# Side-chain swaps in a nanobody against a MerR family regulator

The target is a MerR family transcriptional regulator from Lachnospiraceae.

Target sequence: MNRKNYLYSSGEFAKLTGVNKRTLHYYNEIGLFRPEIIGENGYHYYTCFQFTELELILTLRKIGLSIDEIKDYSSRPSDESFTEMMTKNKHPPA

Starting nanobody, numbered sequentially along the chain: QVQLVESGGGLVQAGGSLRLSCTASGRTSSTYTMAWFRQAPGKERDRVSAIRLSSGGTWYHDSVKGRFTISRDNAKNTVYLQMNSLKPEDTAVYYCAASDSPSLFLFQFYDYWGQGTQVTVSS

Here is the predicted structure of the unmutated complex.
Amino acid sequence: MNRKNYLYSSGEFAKLTGVNKRTLHYYNEIGLFRPEIIGENGYHYYTCFQFTELELILTLRKIGLSIDEIKDYSSRPSDESFTEMMTKNKHPPA
Amino acid sequence: QVQLVESGGGLVQAGGSLRLSCTASGRTSSTYTMAWFRQAPGKERDRVSAIRLSSGGTWYHDSVKGRFTISRDNAKNTVYLQMNSLKPEDTAVYYCAASDSPSLFLFQFYDYWGQGTQVTVSS
């Protein structure tokens, strides 16, 4: 297993995730999903850990959560927020 | 199994700075992320910043981005929150939290919590 944490520019991360670069920049601008590393050169990078986090955000959007709901959930303790989110967002047709 | 002790809180004038510390002890080898939360009277507890201990990746709430910096010293099992350009709205009890989950952004399950340290910013 590779022990290095590879760093990805927004362009590289967009290419690997299939999410266009404009969407990544928008998510960064509004604070929904941001690159987690500032490199020694001052540039911002995504890490390999963020692939799964982006997939989760996209999934939550597909099931109907708003950007504001996802942001609110991300800033509260998960046990409380997760239970509340699951209760509010159960989908009877599913 | 993990104990967290915060320090560094206090009273400071608006525009000033404080540095919070959180030292973890006990069975820390399974701890993957650490975070700072804050709770003002009458408000919900909000995550201020977080760090993934393995990669050094960080997360910041919009209200503190550019003013606060989270960092780590793995040798001391300590995480720091450098708080600059403090505002009265930053007044809260600040809590350190730690998680056995590697998630930094969503579904952040925090298994361990400190008792909190008061930060008061006067105008």

All structures and binding effects here are predictions, not measurements.

## 1. R52→Y and F109→M

Q: Binder R52, in CDR2, forms salt bridges with target E36 and E53 and rests on F49. Binder F109, in CDR3, lies against target S78 and D79. Is R52→Y with F109→M a predicted upgrade?

A: No, a large downgrade. No reliable pose emerges, and the two swaps' effects cannot be separated.

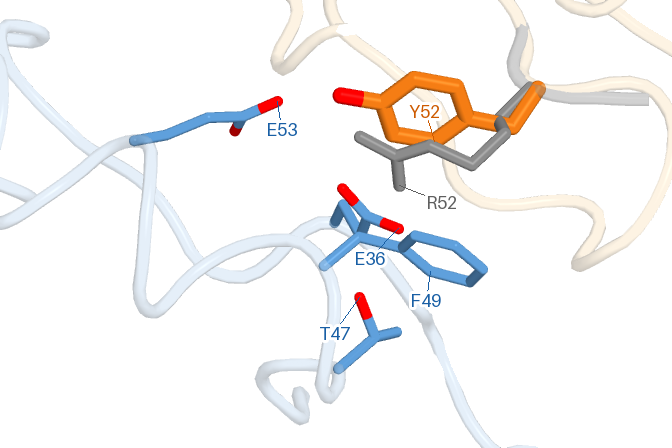
R52→Y (old side chain gray, new orange) is overlaid on the earlier pose near target E36, F49 and E53 (blue). Throughout, dashed lines are the polar contacts of just the one model drawn; only those that persist from model to model count as bonds in the text.

## 2. F107→Y

Q: Binder F107, in CDR3, nestles against helical target residues L56, F82 and M85. What happens to predicted affinity with F107→Y?

A: It holds steady, so the starting design remains the current lead. Tyrosine instead meets target Y73 and hydrogen-bonds to the E80 backbone, which may offset the lost hydrophobic contacts.

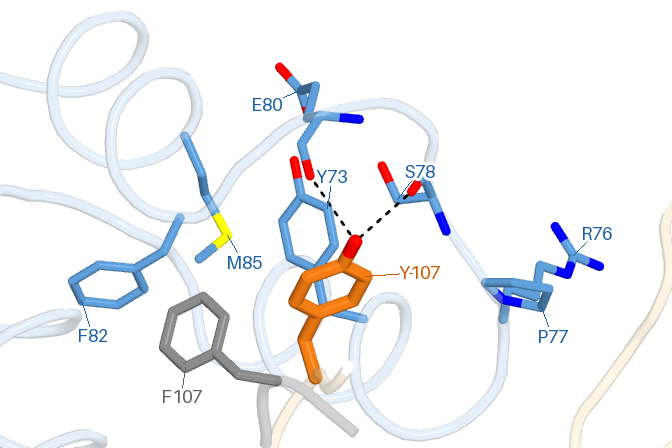
F107→Y is shown with target Y73, E80, F82 and M85.

## 3. G57→H

Q: Binder G57, in CDR2, grazes target strand residues E36 and I37. Would G57→H improve predicted binding?

A: No, a major setback. The complex cannot be modelled with confidence; perhaps a ring does not fit beside the strand.

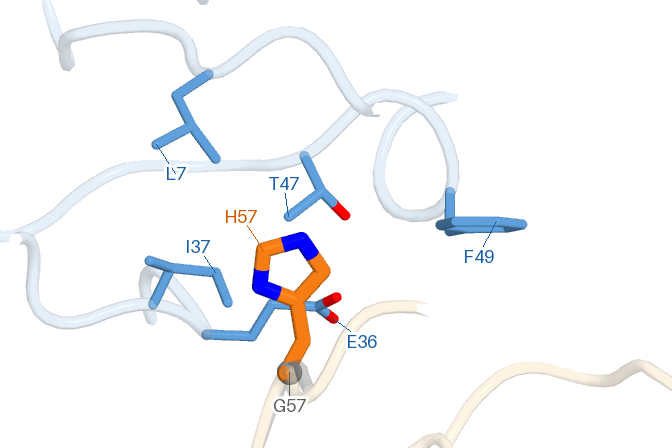
G57→H is overlaid on the earlier pose near target E36 and I37.

## 4. F109→K

Q: Suppose binder F109, against target loop residues S78 and D79, is swapped for lysine alone. Is better binding expected?

A: Yes, an upgrade, and F109→K enters the current lead. Lysine makes no stable target contact, though its positive charge may suit the acidic loop.

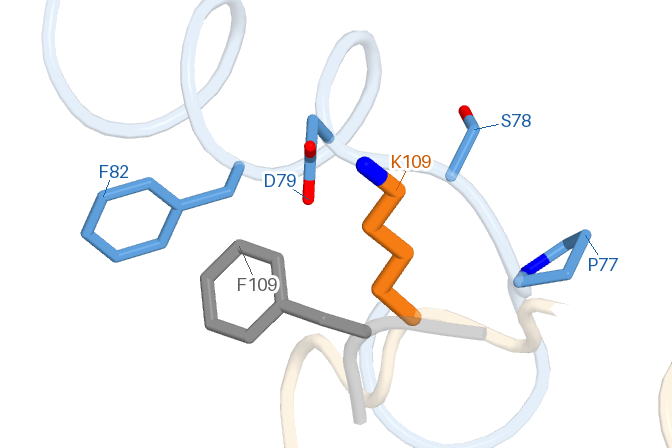
F109→K is shown with target S78 and D79.

## 5. W59→T

Q: Binder W59, in CDR2, covers target S74 and S75. Is W59→T a predicted upgrade?

A: No, a downgrade. Threonine has no lasting target contact, and binder L106 loses target Y73. The small side chain probably cannot replace tryptophan's broad surface.

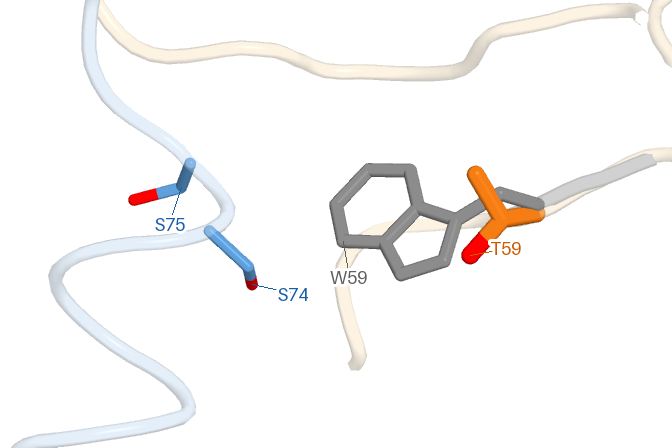
W59→T is shown with target S74 and S75.

## 6. Q108→V

Q: Binder Q108, in CDR3, has no stable target contact in the current lead. What does Q108→V do to predicted affinity?

A: It rises, and the swap is kept. Valine only brushes target P77 and S78; its branched shape may steady the binder's loop.

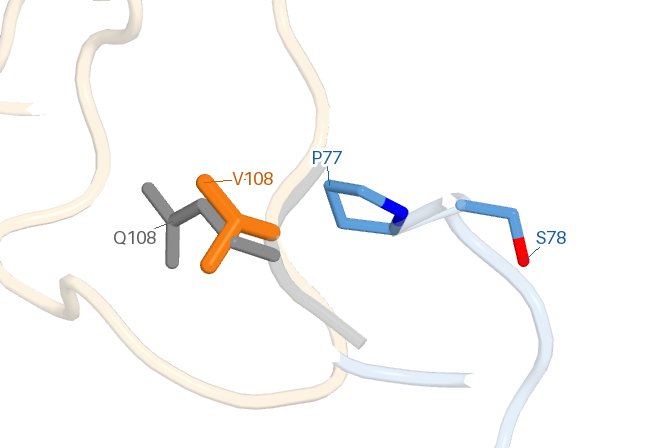
Q108→V is shown with target P77 and S78.

## 7. F107→H

Q: Binder F107 sits against target L56, S81, F82 and M85. Would F107→H improve on the current lead's predicted binding?

A: No, a severe setback. Histidine gives up those contacts and merely skims target Y73. Its smaller, polar ring seems ill suited to this hydrophobic patch.

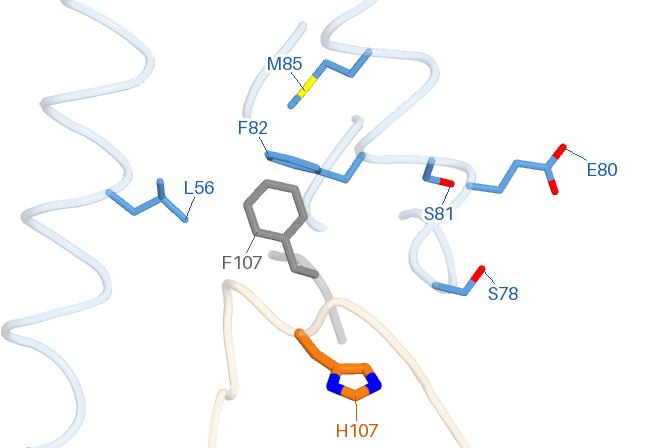
F107→H is shown with target L56, S81, F82 and M85.

## 8. L104→E and F107→L

Q: Binder L104, in CDR3, lightly touches target E36 and E53, while binder F107 covers the hydrophobic patch. Suppose L104→E and F107→L come together. Is that an expected upgrade?

A: No, a steep downgrade, with no trustworthy pose. Repulsion between glutamates, loss of the ring, or both could be responsible.

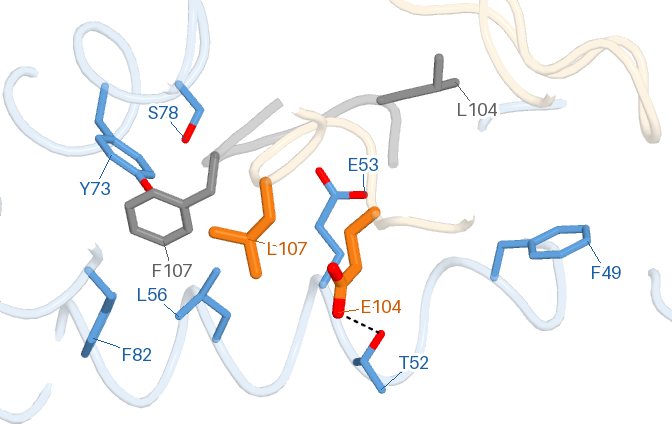
L104→E and F107→L are shown with target E53, L56 and F82.

## 9. R52→H

Q: Binder R52 pairs with target E36 and E53 and leans on F49. Is R52→H a predicted upgrade?

A: No, a downgrade. Histidine retains only F49, and binder S55 and T58 each lose a hydrogen bond to target E36. The rigid ring may unsettle its CDR2 neighbors.

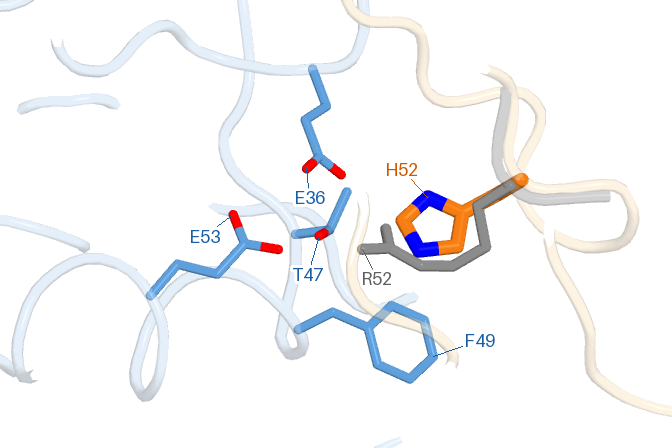
R52→H is shown with target E36, F49 and E53.

## 10. L106→I and D111→S

Q: In CDR3, binder L106 contacts target L56 and Y73, while binder D111 has no regular partner. How does predicted affinity respond to L106→I with D111→S?

A: It rises, and both join the current lead. Isoleucine adds target S74, binder F105 gains target L56, and serine remains without a partner. Closer packing or less negative charge could help, but neither swap is isolated.

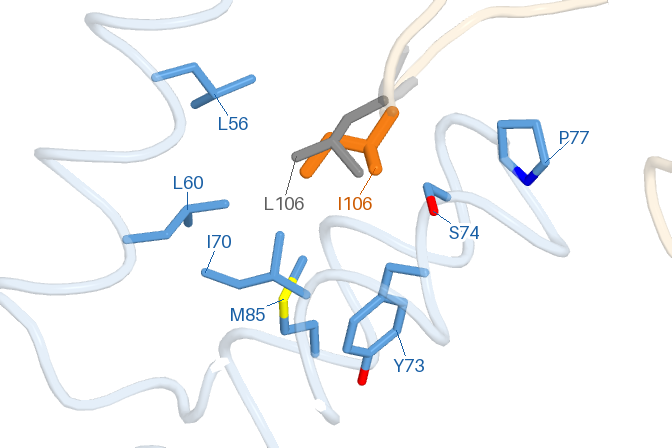
L106→I is shown with target L56, Y73 and S74.

## 11. R52→S and S54→R

Q: Binder R52 bridges target E36 and E53, and both it and nearby S54 touch target F49, the serine only faintly. Would R52→S with S54→R improve predicted binding?

A: No, a setback. S52 just grazes target E36, and R54 finds no steady partner. The pose shifts, which may explain why binder framework residues E44 and D46 lose their salt bridges to target R76.

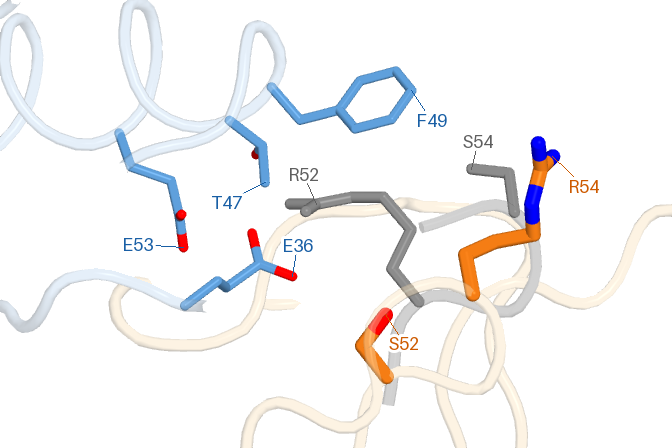
R52→S and S54→R are shown with target E36, F49 and E53.

## 12. G57→S

Q: Suppose binder G57, which skims target E36 and I37, gains a small side chain through G57→S. Is an upgrade predicted?

A: No, a large downgrade. Serine presses on target E36, while binder D46 loses its salt bridge to target R76. This position may need glycine's minimal size or backbone freedom.

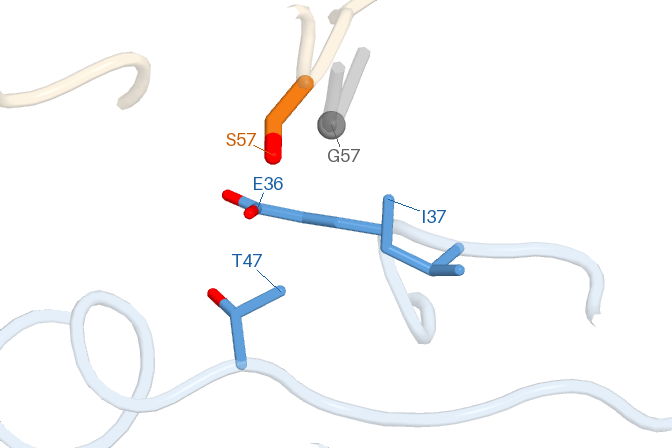
G57→S is shown with target E36 and I37.

## 13. R52→Y

Q: Binder R52 reaches target E36, E53 and F49. Is R52→Y alone a predicted upgrade?

A: No, a sharp downgrade. Tyrosine lies against E36. Binder T58 loses its backbone pairing with that residue, and binder D62 its salt bridge to target R34. The bulky ring probably disturbs the fit along the strand.

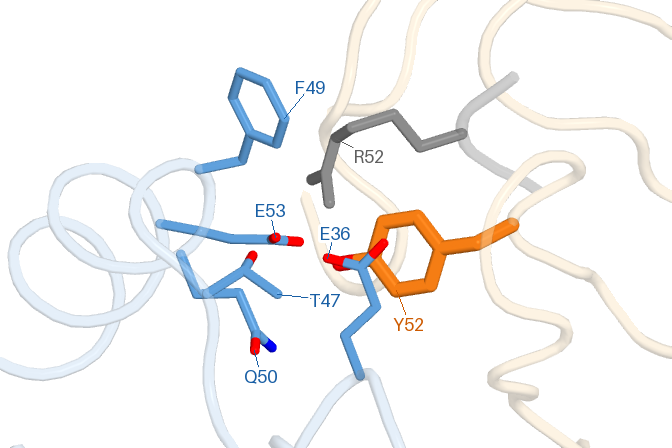
R52→Y is shown with target E36, F49 and E53.

## 14. R52→S

Q: What happens to predicted affinity when R52→S alone replaces the binder arginine contacting target E36, E53 and F49?

A: It holds steady, and the current lead stays. Serine makes no stable contact, but binder S103 and L104 now meet target E53 and E36, respectively, perhaps compensating. The salt bridges thus look dispensable, which points to S54→R as the liability in design 11.

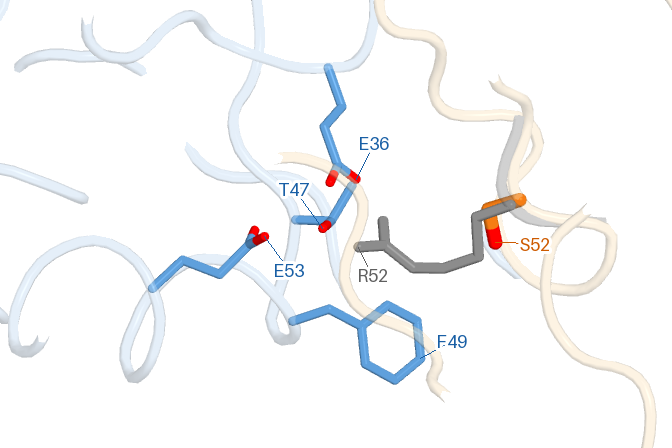
R52→S is shown with target E36, F49 and E53.

## 15. G57→L

Q: Binder G57 makes glancing contact with target E36 and I37. Would G57→L improve predicted binding?

A: No, a major setback. Leucine meets target R34, P35 and E36, but the pose moves and both framework salt bridges to target R76 break. Making room for the side chain apparently displaces the binder.

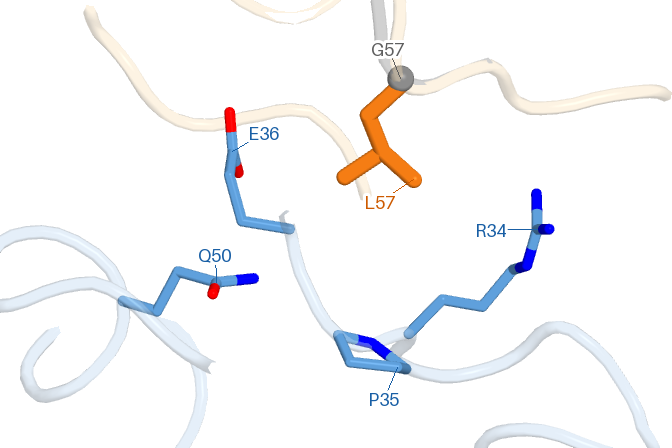
G57→L is shown near target R34, P35 and E36, with the old binder overlaid on the new pose.

## 16. F107→L

Q: Binder F107 rests on target L56, F82 and M85. Suppose F107→L comes alone. Is that an expected upgrade?

A: No, a large downgrade. Leucine keeps F82 and M85 but misses L56. Since tyrosine was tolerated and histidine was not, the site seems to want a large aromatic ring.

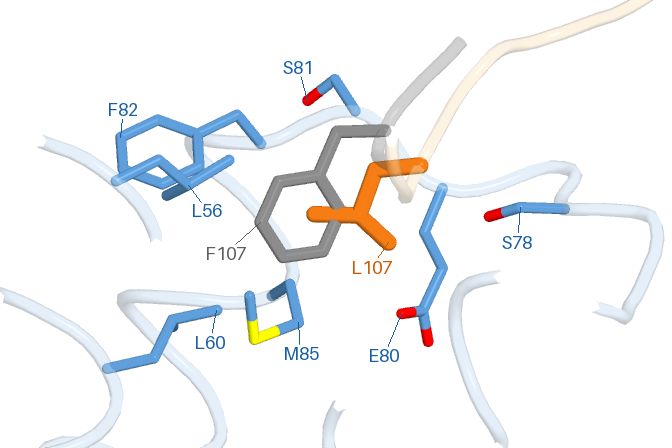
F107→L is shown with target L56, F82 and M85.

## 17. G57→K and L104→S

Q: Binder G57 brushes target E36 and I37, and the backbone of binder L104 hydrogen-bonds to target E53. Is G57→K with L104→S a predicted upgrade?

A: No, a steep downgrade, leaving no dependable pose. This fits the other G57 swaps, although L104→S may contribute.

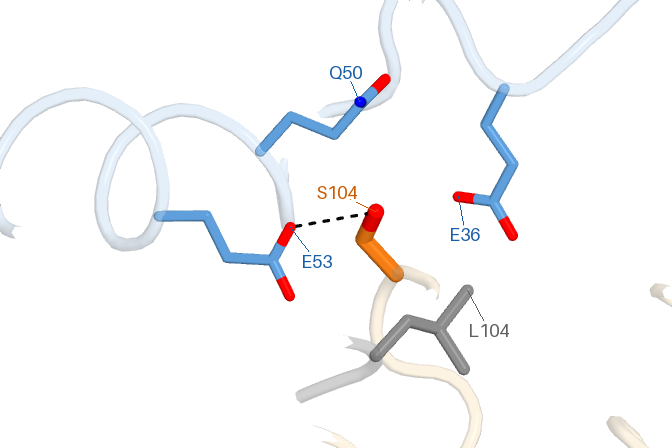
L104→S is shown with target E36, Q50 and E53.

## 18. Y32→N

Q: Binder Y32, in CDR1, has no consistent target contact. What happens to predicted affinity with Y32→N?

A: It rises, and the swap is kept. Asparagine has no steady partner either, so contacts do not explain the gain.

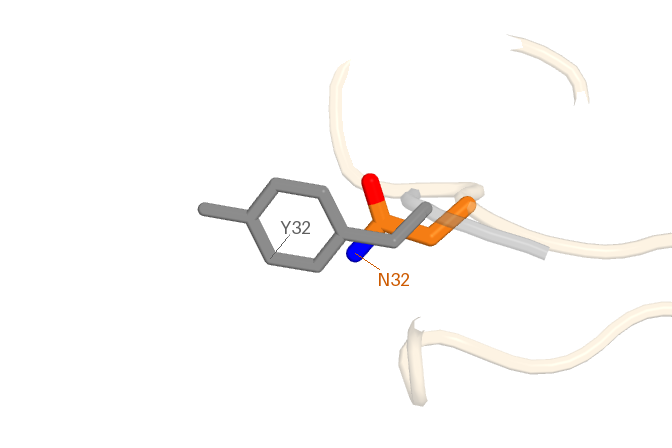
Y32→N is shown with no target residue close enough to draw.

## What this target wants

Design 18 is the best overall, with a confidently modelled interface and far better predicted binding than the start. It carries Y32→N, L106→I, Q108→V, F109→K and D111→S.

Final sequence: QVQLVESGGGLVQAGGSLRLSCTASGRTSSTNTMAWFRQAPGKERDRVSAIRLSSGGTWYHDSVKGRFTISRDNAKNTVYLQMNSLKPEDTAVYYCAASDSPSLFIFVKYSYWGQGTQVTVSS

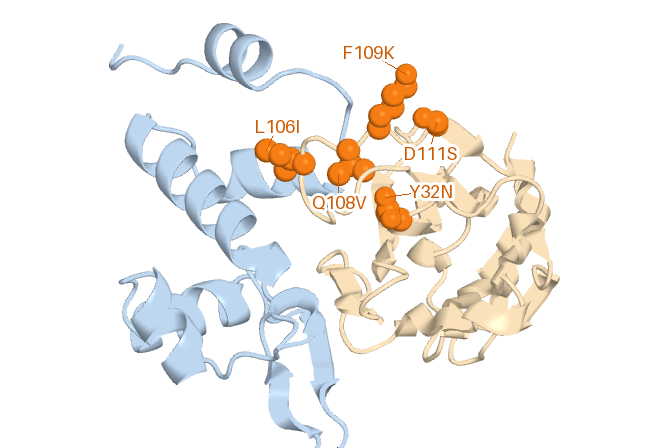
The final complex shows the target in pale blue, the binder in pale orange and changed side chains as orange spheres.

The predictions favor a hydrophobic CDR3, with binder F105, I106 and F107 all meeting target L56. Position 107 appears to need a large aromatic ring, with phenylalanine covering target F82 and M85. Valine is favored at binder 108, whose backbone pairs with target S78, and lysine at 109, which ends up against target D79.

In CDR2, they favor glycine at 57, beside the backbone pairing of binder T58 with target E36, and tryptophan at 59, over target S74. Binder position 52 accepts arginine or serine. The framework adds salt bridges, from binder E44 and D46 to target R76 and from binder D62 to target R34 and K71, though no swap tests these directly.

The predictions argue against every side chain tried at binder 57, rings at 52, threonine at 59, histidine or leucine at 107, and probably arginine at 54.